# Recognizing a Mixed Helical Surface: A Nanobody Against a DUF6438 Protein

A helix that displays leucines among acidic and polar side chains poses a chemical problem: a partner must cover the hydrocarbon without stranding the charges beside it. The target here, a DUF6438 domain-containing protein from a Flavobacteriales bacterium, presented such a surface to a nanobody. All structures and effects described were computed, and none came from binding measurements.

Target sequence: MNKLFLILFSILLSCGLTKKANTSEIEFIISLQRTACFGTCPIYKIEIFSDGSGIYTGTRFVENIGITKFSLSETQLNLILTKAEAIGFTSMKEEYSEPISDLPTTFIQIKDKRIRDYTGAPKTLKNLENLIDQLYQKAIKQ

Starting nanobody: DVQLVESGGGLVQPGGSLRLSCAASESIAGILSMAWYRQGPGEQRELVAVIYRGGITVYADSVKGRFTISRDNAKNMVYLLMSNLRPEDTAVYYCNRLLGGPWGQGTQVTVSS

In silico complex, binder last:
């Protein structure tokens, strides 16, 4: 009740700054995280938001340590989403883990679906993960 | 979540045309990708057409050149114009955001002599 009153008061005193009923909010939609292995595996995280903005966080065994911002075009962002749809990402298992390797675990999330990819995942999932890497790498070189 | 209601289906002869409509309960202007899907009898739901917020469109090979997806952000509508319909196009048609949430009731398209 008090919050609604404050919003109305802001509209009256502001130069038309209102929260439109149909405005899109910037939201987190894609992440790819590569974790440690028994060795020198690159450790980093890529986070991409609905406006195409992205954050790369390099932790270890990577060329860039720390935070780097980047941007994907709407076409590039939708390429990821369209590929995820085509491979049936939302119907995949939430975890692929067989006890036969010391490979790094990759976490990939698109919207509400998160997959822990250690071993035994479909090749199509690996191709989606690699697409995200390629687009990020291209974006930071520009 | 935005509610999406499909309409415009019906019975049509081969070679005919239909326009499907998808009415959104809220603005679709910020939605990155809107899509049409279809599910034939005993089949899995399949992607038919996608329209990106920027206007680029993508189609399944089976409908290229016959179907046109469009969006009207001012009216909160997504359309599927279907031309030169074939019996194989018989299905329940659904709209959704790409990788979206719950499915609506859909609209039945039946192409039959």
């Amino acid at each position: 009740m008090n919050k609604l009153f404050l919003i109305l008061f802001s509209i009256l005193l502001s130069c038309g700054l209102t929260k439109k009923a149909n405005t899109s909010e910037i939201e987190f939609i894609i992440s790819l995280q590569r974790t440690a292995c028994f060795g020198t595996c690159p450790i980093y995280k890529i986070e991409i938001f609905s406006d195409g903005s992205g954050i790369y966080t390099g932790t270890r065994f990577v060329e860039n340590i720390g935070i780097t911002k980047f941007s994907l075009s709407e076409t590039q962002l939708n390429l990821i989403l369209t590929k995820a749809e085509a491979i049936g990402f939302t119907s995949m298992k939430e975890e692929y883990s067989e006890p036969i390797s010391d490979l790094p675990t990759t976490f990939i999330q698109i919207k509400d679906k998160r997959i822990r990819d250690y071993t035994g995942a479909p090749k199509t999932l690996k191709n989606l993960e690699n697409l995200i890497d390629q687009l990020y790498q291209k974006a930071i070189k520009q | 979540d935005v509610q999406l209601v499909e309409s415009g289906g019906g019975l049509v002869q081969p070679g005919g045309s239909l326009r499907l409509s998808c009415a959104a309960s809220e603005s679709i202007a910020g939605i990155l990708s809107m899509a049409w899907y279809r599910q034939g009898p005993g089949e899995q739901r399949e992607l038919v057409a996608v329209i990106y917020r920027g206007g680029i469109t993508v189609y399944a090979d089976s409908v290229k050149g016959r179907f046109t997806i469009s969006r009207d952000n001012a009216k909160n509508m997504v359309y599927l114009l279907m031309s030169n319909l074939r019996p194989e196009d018989t299905a329940v048609y659904y709209c959704n955001r790409l990788l979206g949430g719950p499915w609506g009731q859909g609209t039945q398209v039946t192409v039959s002599s």

Numbering runs sequentially along each chain and follows no antibody scheme. In the starting model, the binder's CDR1 laid L32 against target L77 and L81, while its S33 hydrogen-bonded to target N78. In CDR2, Y52 touched target N78, and R53 and G54 engaged target E74. In CDR3, L98 and L99 covered the target's helix from L81 to E85, and framework Y37 also hydrogen-bonded to that glutamate. Each candidate was made from the best design so far.

## 1. S27->A/L32->T

The S27->A/L32->T candidate was predicted to underperform the starting design. In CDR1, S27 had made no lasting contact, whereas L32 had rested on target L77 and L81. Shorter, more polar threonine may have covered those leucines poorly, but the model gave no reliable pose, and the mutations were not separated.

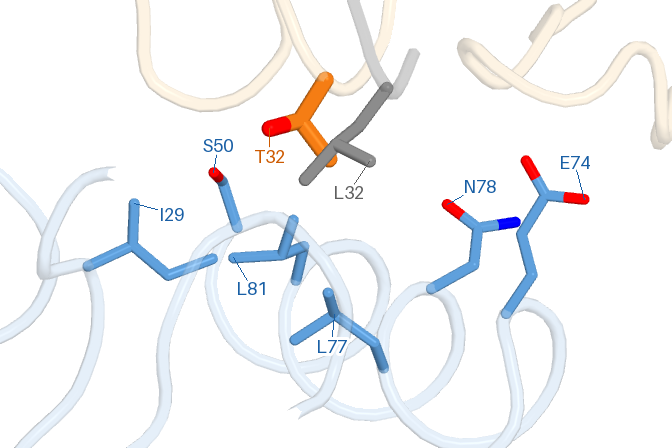
L32->T near target L77 and L81, with the old side chain gray, the new one orange and target residues blue. Here and below, any dashes link polar atoms that lie close in one sampled model; the description keeps to bonds found in a majority of the models.

## 2. L99->R

As for L99->R, the binder ended up with weaker predicted binding. This CDR3 leucine had lain against target A84 and E85, its backbone hydrogen-bonded to the latter. Arginine might have paired with the glutamate, but no dependable pose emerged, suggesting that nonpolar contact mattered more here.

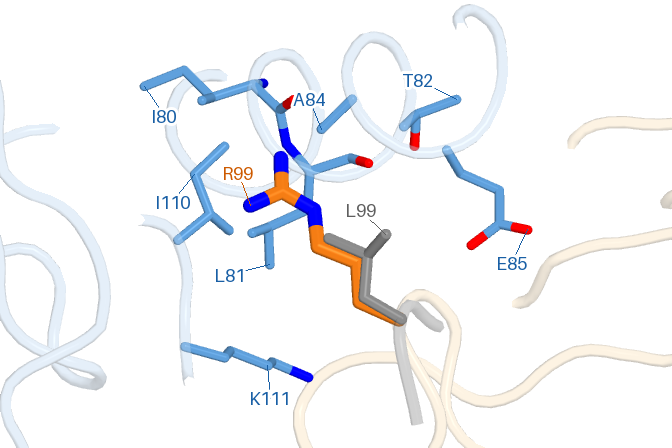
L99->R, overlaid on the earlier pose, beside target A84, E85 and K111.

## 3. L99->N

With L99->N, the modelled binder appeared to hold the target less tightly, and its placement was uncertain. Asparagine is uncharged and close to leucine in shape, so the likely cost was a polar amide where hydrocarbon had met target A84 and the stem of E85.

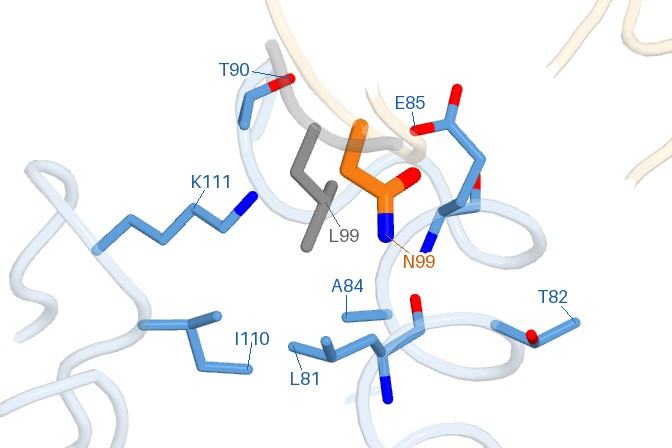
L99->N, overlaid on the earlier pose, near target A84 and E85.

## 4. S27->P/L32->W

Computed binding for S27->P/L32->W fell short of the best design so far, still the starting one. No trustworthy pose was found. Tryptophan may have been too bulky against target L77 and L81, or proline may have bent CDR1 unfavorably.

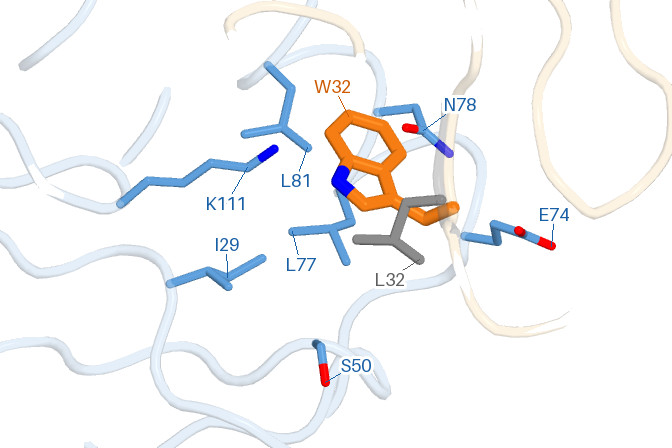
L32->W, overlaid on the earlier pose, with target L77, N78 and L81.

## 5. M34->L/Y52->V

As for M34->L/Y52->V, the binder was predicted to bind better, and both mutations were carried forward. Position 34 in CDR1 made no persistent contact with either side chain. In CDR2, Y52 had touched target N78, whereas V52 reached both N78 and E74, and the binder's L32 also gained contact with E74. Compact valine perhaps let the loops settle closer, although an internal effect of L34 could not be excluded.

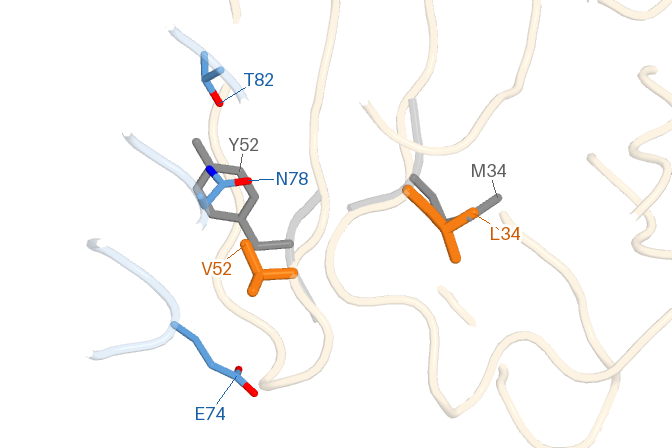
M34->L/Y52->V with target E74, N78 and T82.

## 6. V50->H/L99->F

With V50->H/L99->F, the binder appeared to bind less tightly in the model. CDR2 residue V50 had only grazed target N78, while H50 hydrogen-bonded to N78 and T82. F99 extended the leucine's reach to target T90 and I110 but lost its backbone bond to E85.

Elsewhere, binder I56 met target T75, but Y37 stopped packing against target E85, V52 left target E74, and L98 lost its backbone bond to target K111. The new contacts seemingly did not repay the disturbance of the old.

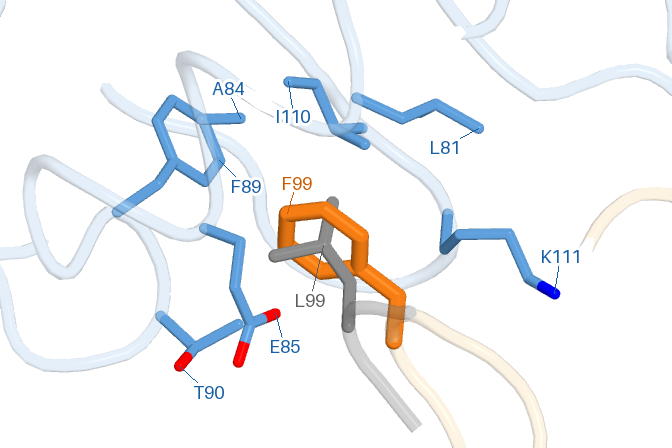
L99->F among target L81, A84, E85, T90, I110 and K111.

## 7. R53->H/G54->H

The R53->H/G54->H candidate's predicted binding lagged far behind the best design so far, with no credible pose. In CDR2, R53 had formed a salt bridge with target E74 and a hydrogen bond to the backbone of target S50, while G54 bonded to E74 through its own backbone. Histidine is shorter than arginine, mostly neutral and much bulkier than glycine, so either mutation could have broken this arrangement.

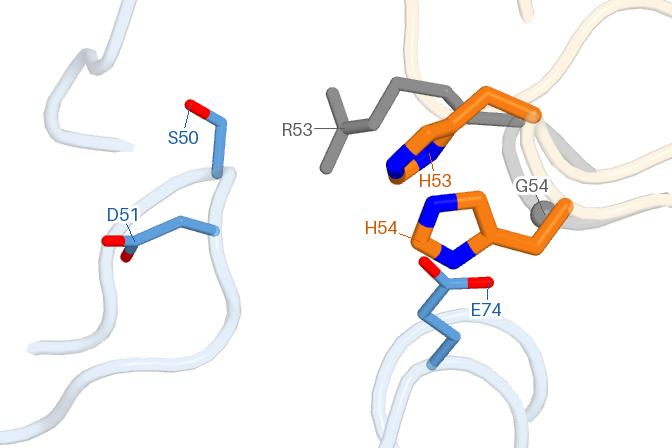
R53->H/G54->H near target S50, D51 and E74.

## 8. L32->F

As for L32->F, the binder ended up with stronger predicted binding, and the mutation was kept. Leucine had been contacting target E74 and L77. Phenylalanine retained those, added F28, N78 and L81, and made a backbone hydrogen bond to target E27. Its flat, nonpolar ring evidently spanned the helix and the neighboring loop, and here the gain belonged to a single mutation.

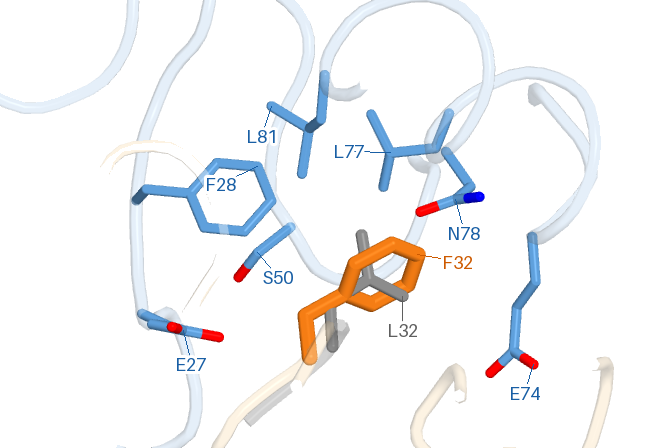
L32->F among target E27, F28, E74, L77, N78 and L81.

## 9. G30->L/L99->Y

With G30->L/L99->Y, the modelled binder appeared to bind far less tightly and had no well-defined pose. G30 in CDR1 had just brushed target E27, and L99 had contacted target A84, E85, T90, I110 and K111. Replacing glycine may have strained the loop, or tyrosine may have overfilled the leucine's space.

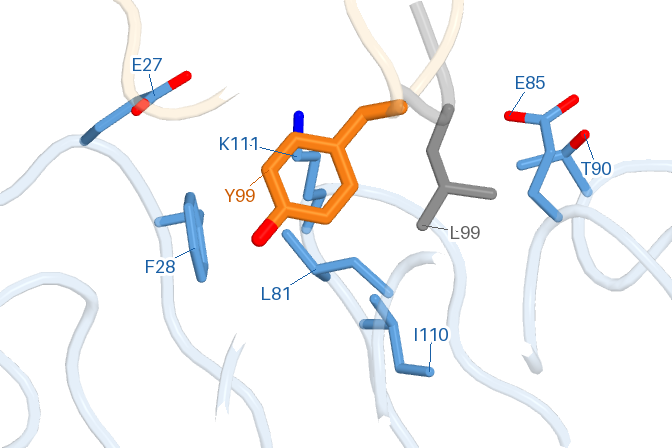
L99->Y, overlaid on the earlier pose, near target E85, T90, I110 and K111.

## 10. V52->F

The V52->F candidate was computed to underperform the best design so far by a wide margin. Valine had fitted against target E74 and N78, while phenylalanine could not be placed with confidence. Together with the earlier gain when tyrosine was replaced, this suggested little room for a ring here.

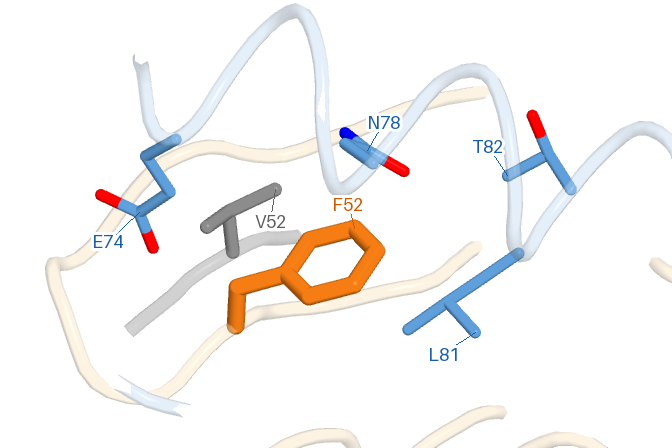
V52->F beside target E74 and N78.

## 11. G54->L/I56->L

As for G54->L/I56->L, predicted binding ended up much worse, without a settled pose. The backbone of G54 had bonded to target E74, and I56, also in CDR2, had leaned on target T75. Glycine permits turns that other residues resist, so its loss was a plausible cause, though the altered branching at 56 might also have mattered.

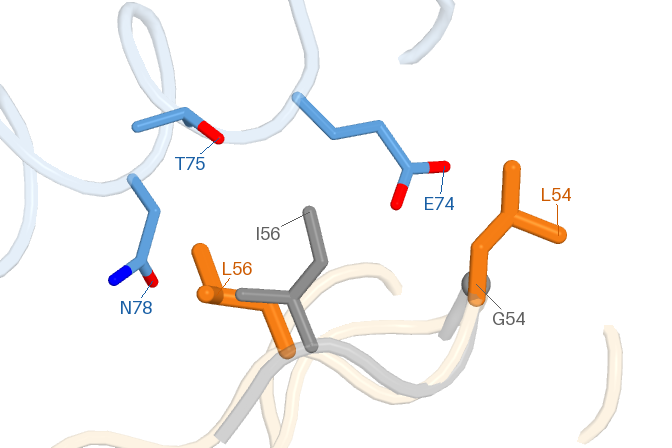
G54->L/I56->L with target E74, T75 and N78.

## 12. V50->I/L98->I

With V50->I/L98->I, the binder appeared to bind more tightly in the model, and both mutations were retained. I50, like valine, only skimmed target N78 and T82. In CDR3, I98 preserved the leucine's contact with target L81 and backbone bond to K111, while adding T82 and E85. Binder L99 also regained target L81, although S33 lost its hydrogen bond to target N78. Closer nonpolar packing probably outweighed that loss, but neither mutation was tested alone.

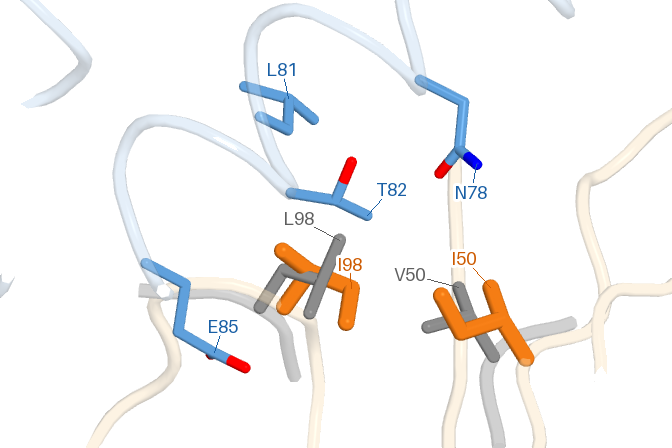
V50->I/L98->I along target N78, L81, T82 and E85.

## 13. S33->A/L99->G

Predicted binding for S33->A/L99->G dropped far below the best design so far, and the pose was unresolved. S33 had by then only marginal contact with target N78 and L81. L99 had packed against target L81, A84, E85 and K111, with backbone bonds to the last two. Glycine removed that side chain and probably loosened the backbone, making it the likelier cause.

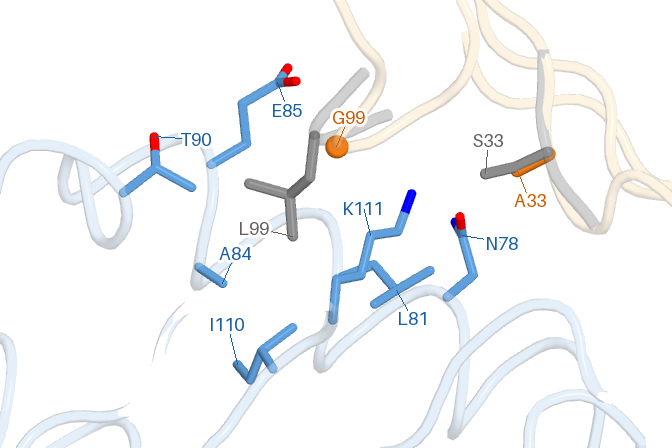
S33->A/L99->G, overlaid on the earlier pose, with target N78, L81, A84, E85 and K111.

## 14. I56->P

As for I56->P, the binder was expected to bind much worse, and no convincing pose appeared. I56 had scarcely touched target E74 and T75, so lost contacts explained little. Proline, which restricts the backbone and lacks an amide hydrogen, may have distorted CDR2.

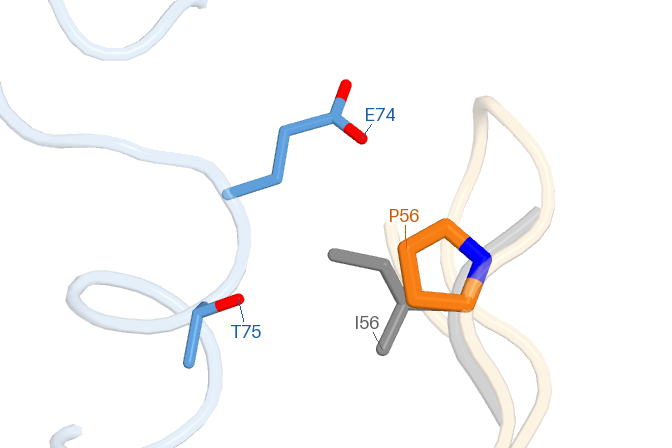
I56->P, overlaid on the earlier pose, near target E74 and T75.

## 15. F32->R/I56->A

With F32->R/I56->A, the modelled binder appeared to hold far less tightly, in no reliable orientation. Arginine put a charge where the ring had met target F28, L77 and L81, and nearby acidic residues apparently offered no rescue. Alanine also trimmed the lightly engaged I56, with unknown effect.

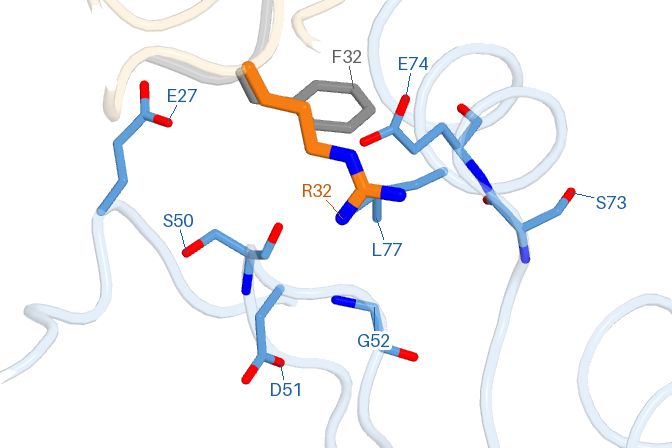
F32->R, overlaid on the earlier pose, near target E27, D51, E74 and L77.

## 16. I31->N

The I31->N candidate's computed binding trailed the best design so far badly, and its pose was indeterminate. This CDR1 isoleucine had only glanced against target E27, which did not account for the loss. It may instead have supported the loop that presented F32.

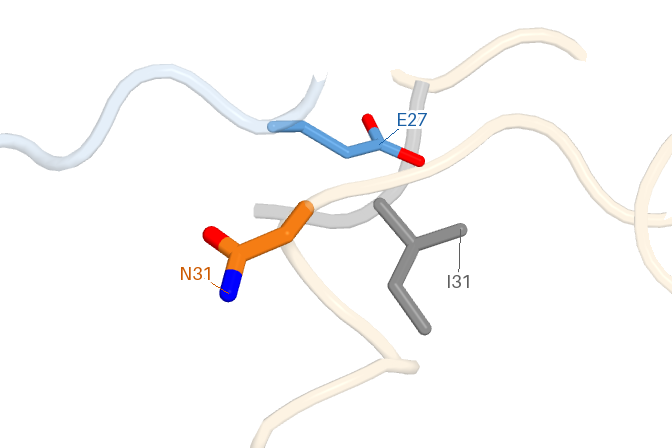
I31->N, overlaid on the earlier pose, beside target E27.

## 17. F32->Y/I98->Q

As for F32->Y/I98->Q, the binder ended up with far weaker predicted binding. Y32 hydrogen-bonded to the backbone of target E74 and stayed on L77 and L81, but lost E27, F28 and N78. Q98 kept the backbone bond to target K111 and traded packing on L81, T82 and E85 for hydrogen bonds to the last two.

Binder R53 also lost its salt bridge to target E74, and L99 its packing on target K111. Polar groups must shed water to bind, and these new bonds apparently could not cover that cost and the lost contacts.

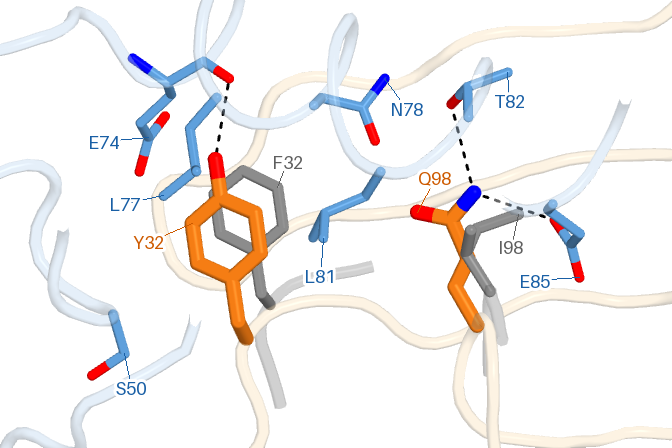
F32->Y/I98->Q with target E74, L77, L81, T82 and E85.

## 18. F32->N/I56->V

With F32->N/I56->V, the binder appeared to bind much less tightly in the calculation, which yielded no secure pose. Valine was a modest change at the edge of the interface. The small amide of asparagine seemed the likelier cause, being ill suited to covering target F28, L77 and L81.

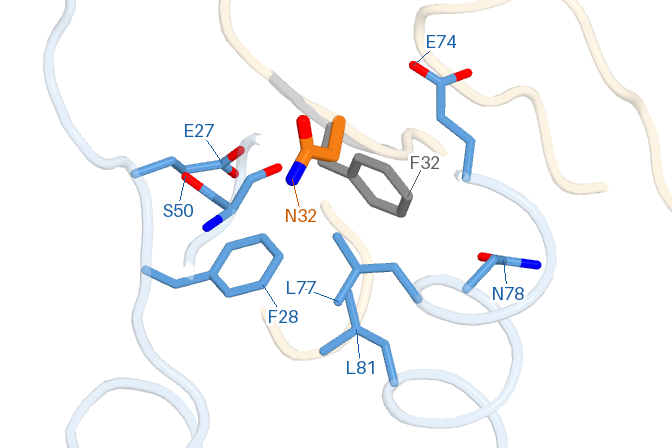
F32->N, overlaid on the earlier pose, near target F28, L77 and L81.

## What the target asked of a binder

The best design overall was candidate 12, carrying L32->F/M34->L/V50->I/Y52->V/L98->I. It had a confidently modelled interface and was predicted to bind far better than the start.

Final sequence: DVQLVESGGGLVQPGGSLRLSCAASESIAGIFSLAWYRQGPGEQRELVAIIVRGGITVYADSVKGRFTISRDNAKNMVYLLMSNLRPEDTAVYYCNRILGGPWGQGTQVTVSS

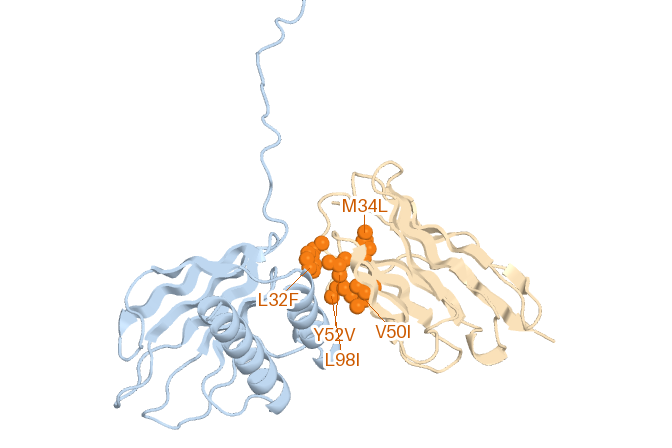
The final complex, with the target pale blue, the binder pale orange and side chains that differ from the start as orange spheres.

The predictions favored fitted nonpolar side chains around target L77 and L81: phenylalanine at binder position 32, isoleucine at 98 and leucine at 99, with compact valine at 52. Polar anchors flanked this core. Binder R53 and G54 held target E74, Y37 bonded to target E85, and the CDR3 backbone engaged target E85 and K111. Binder R97 paired with target E27, though it also lay near the like-charged K111.

The predictions disfavored polar or charged replacements at 31 and 99, a ring at 52 and proline at 56. Candidates that put polar groups at 32 or 98, rings at 99 or side chains in place of glycines 30 and 54 also fared poorly, though always alongside another mutation. In these models, extra hydrogen bonds were a poor exchange for close packing and the existing anchors.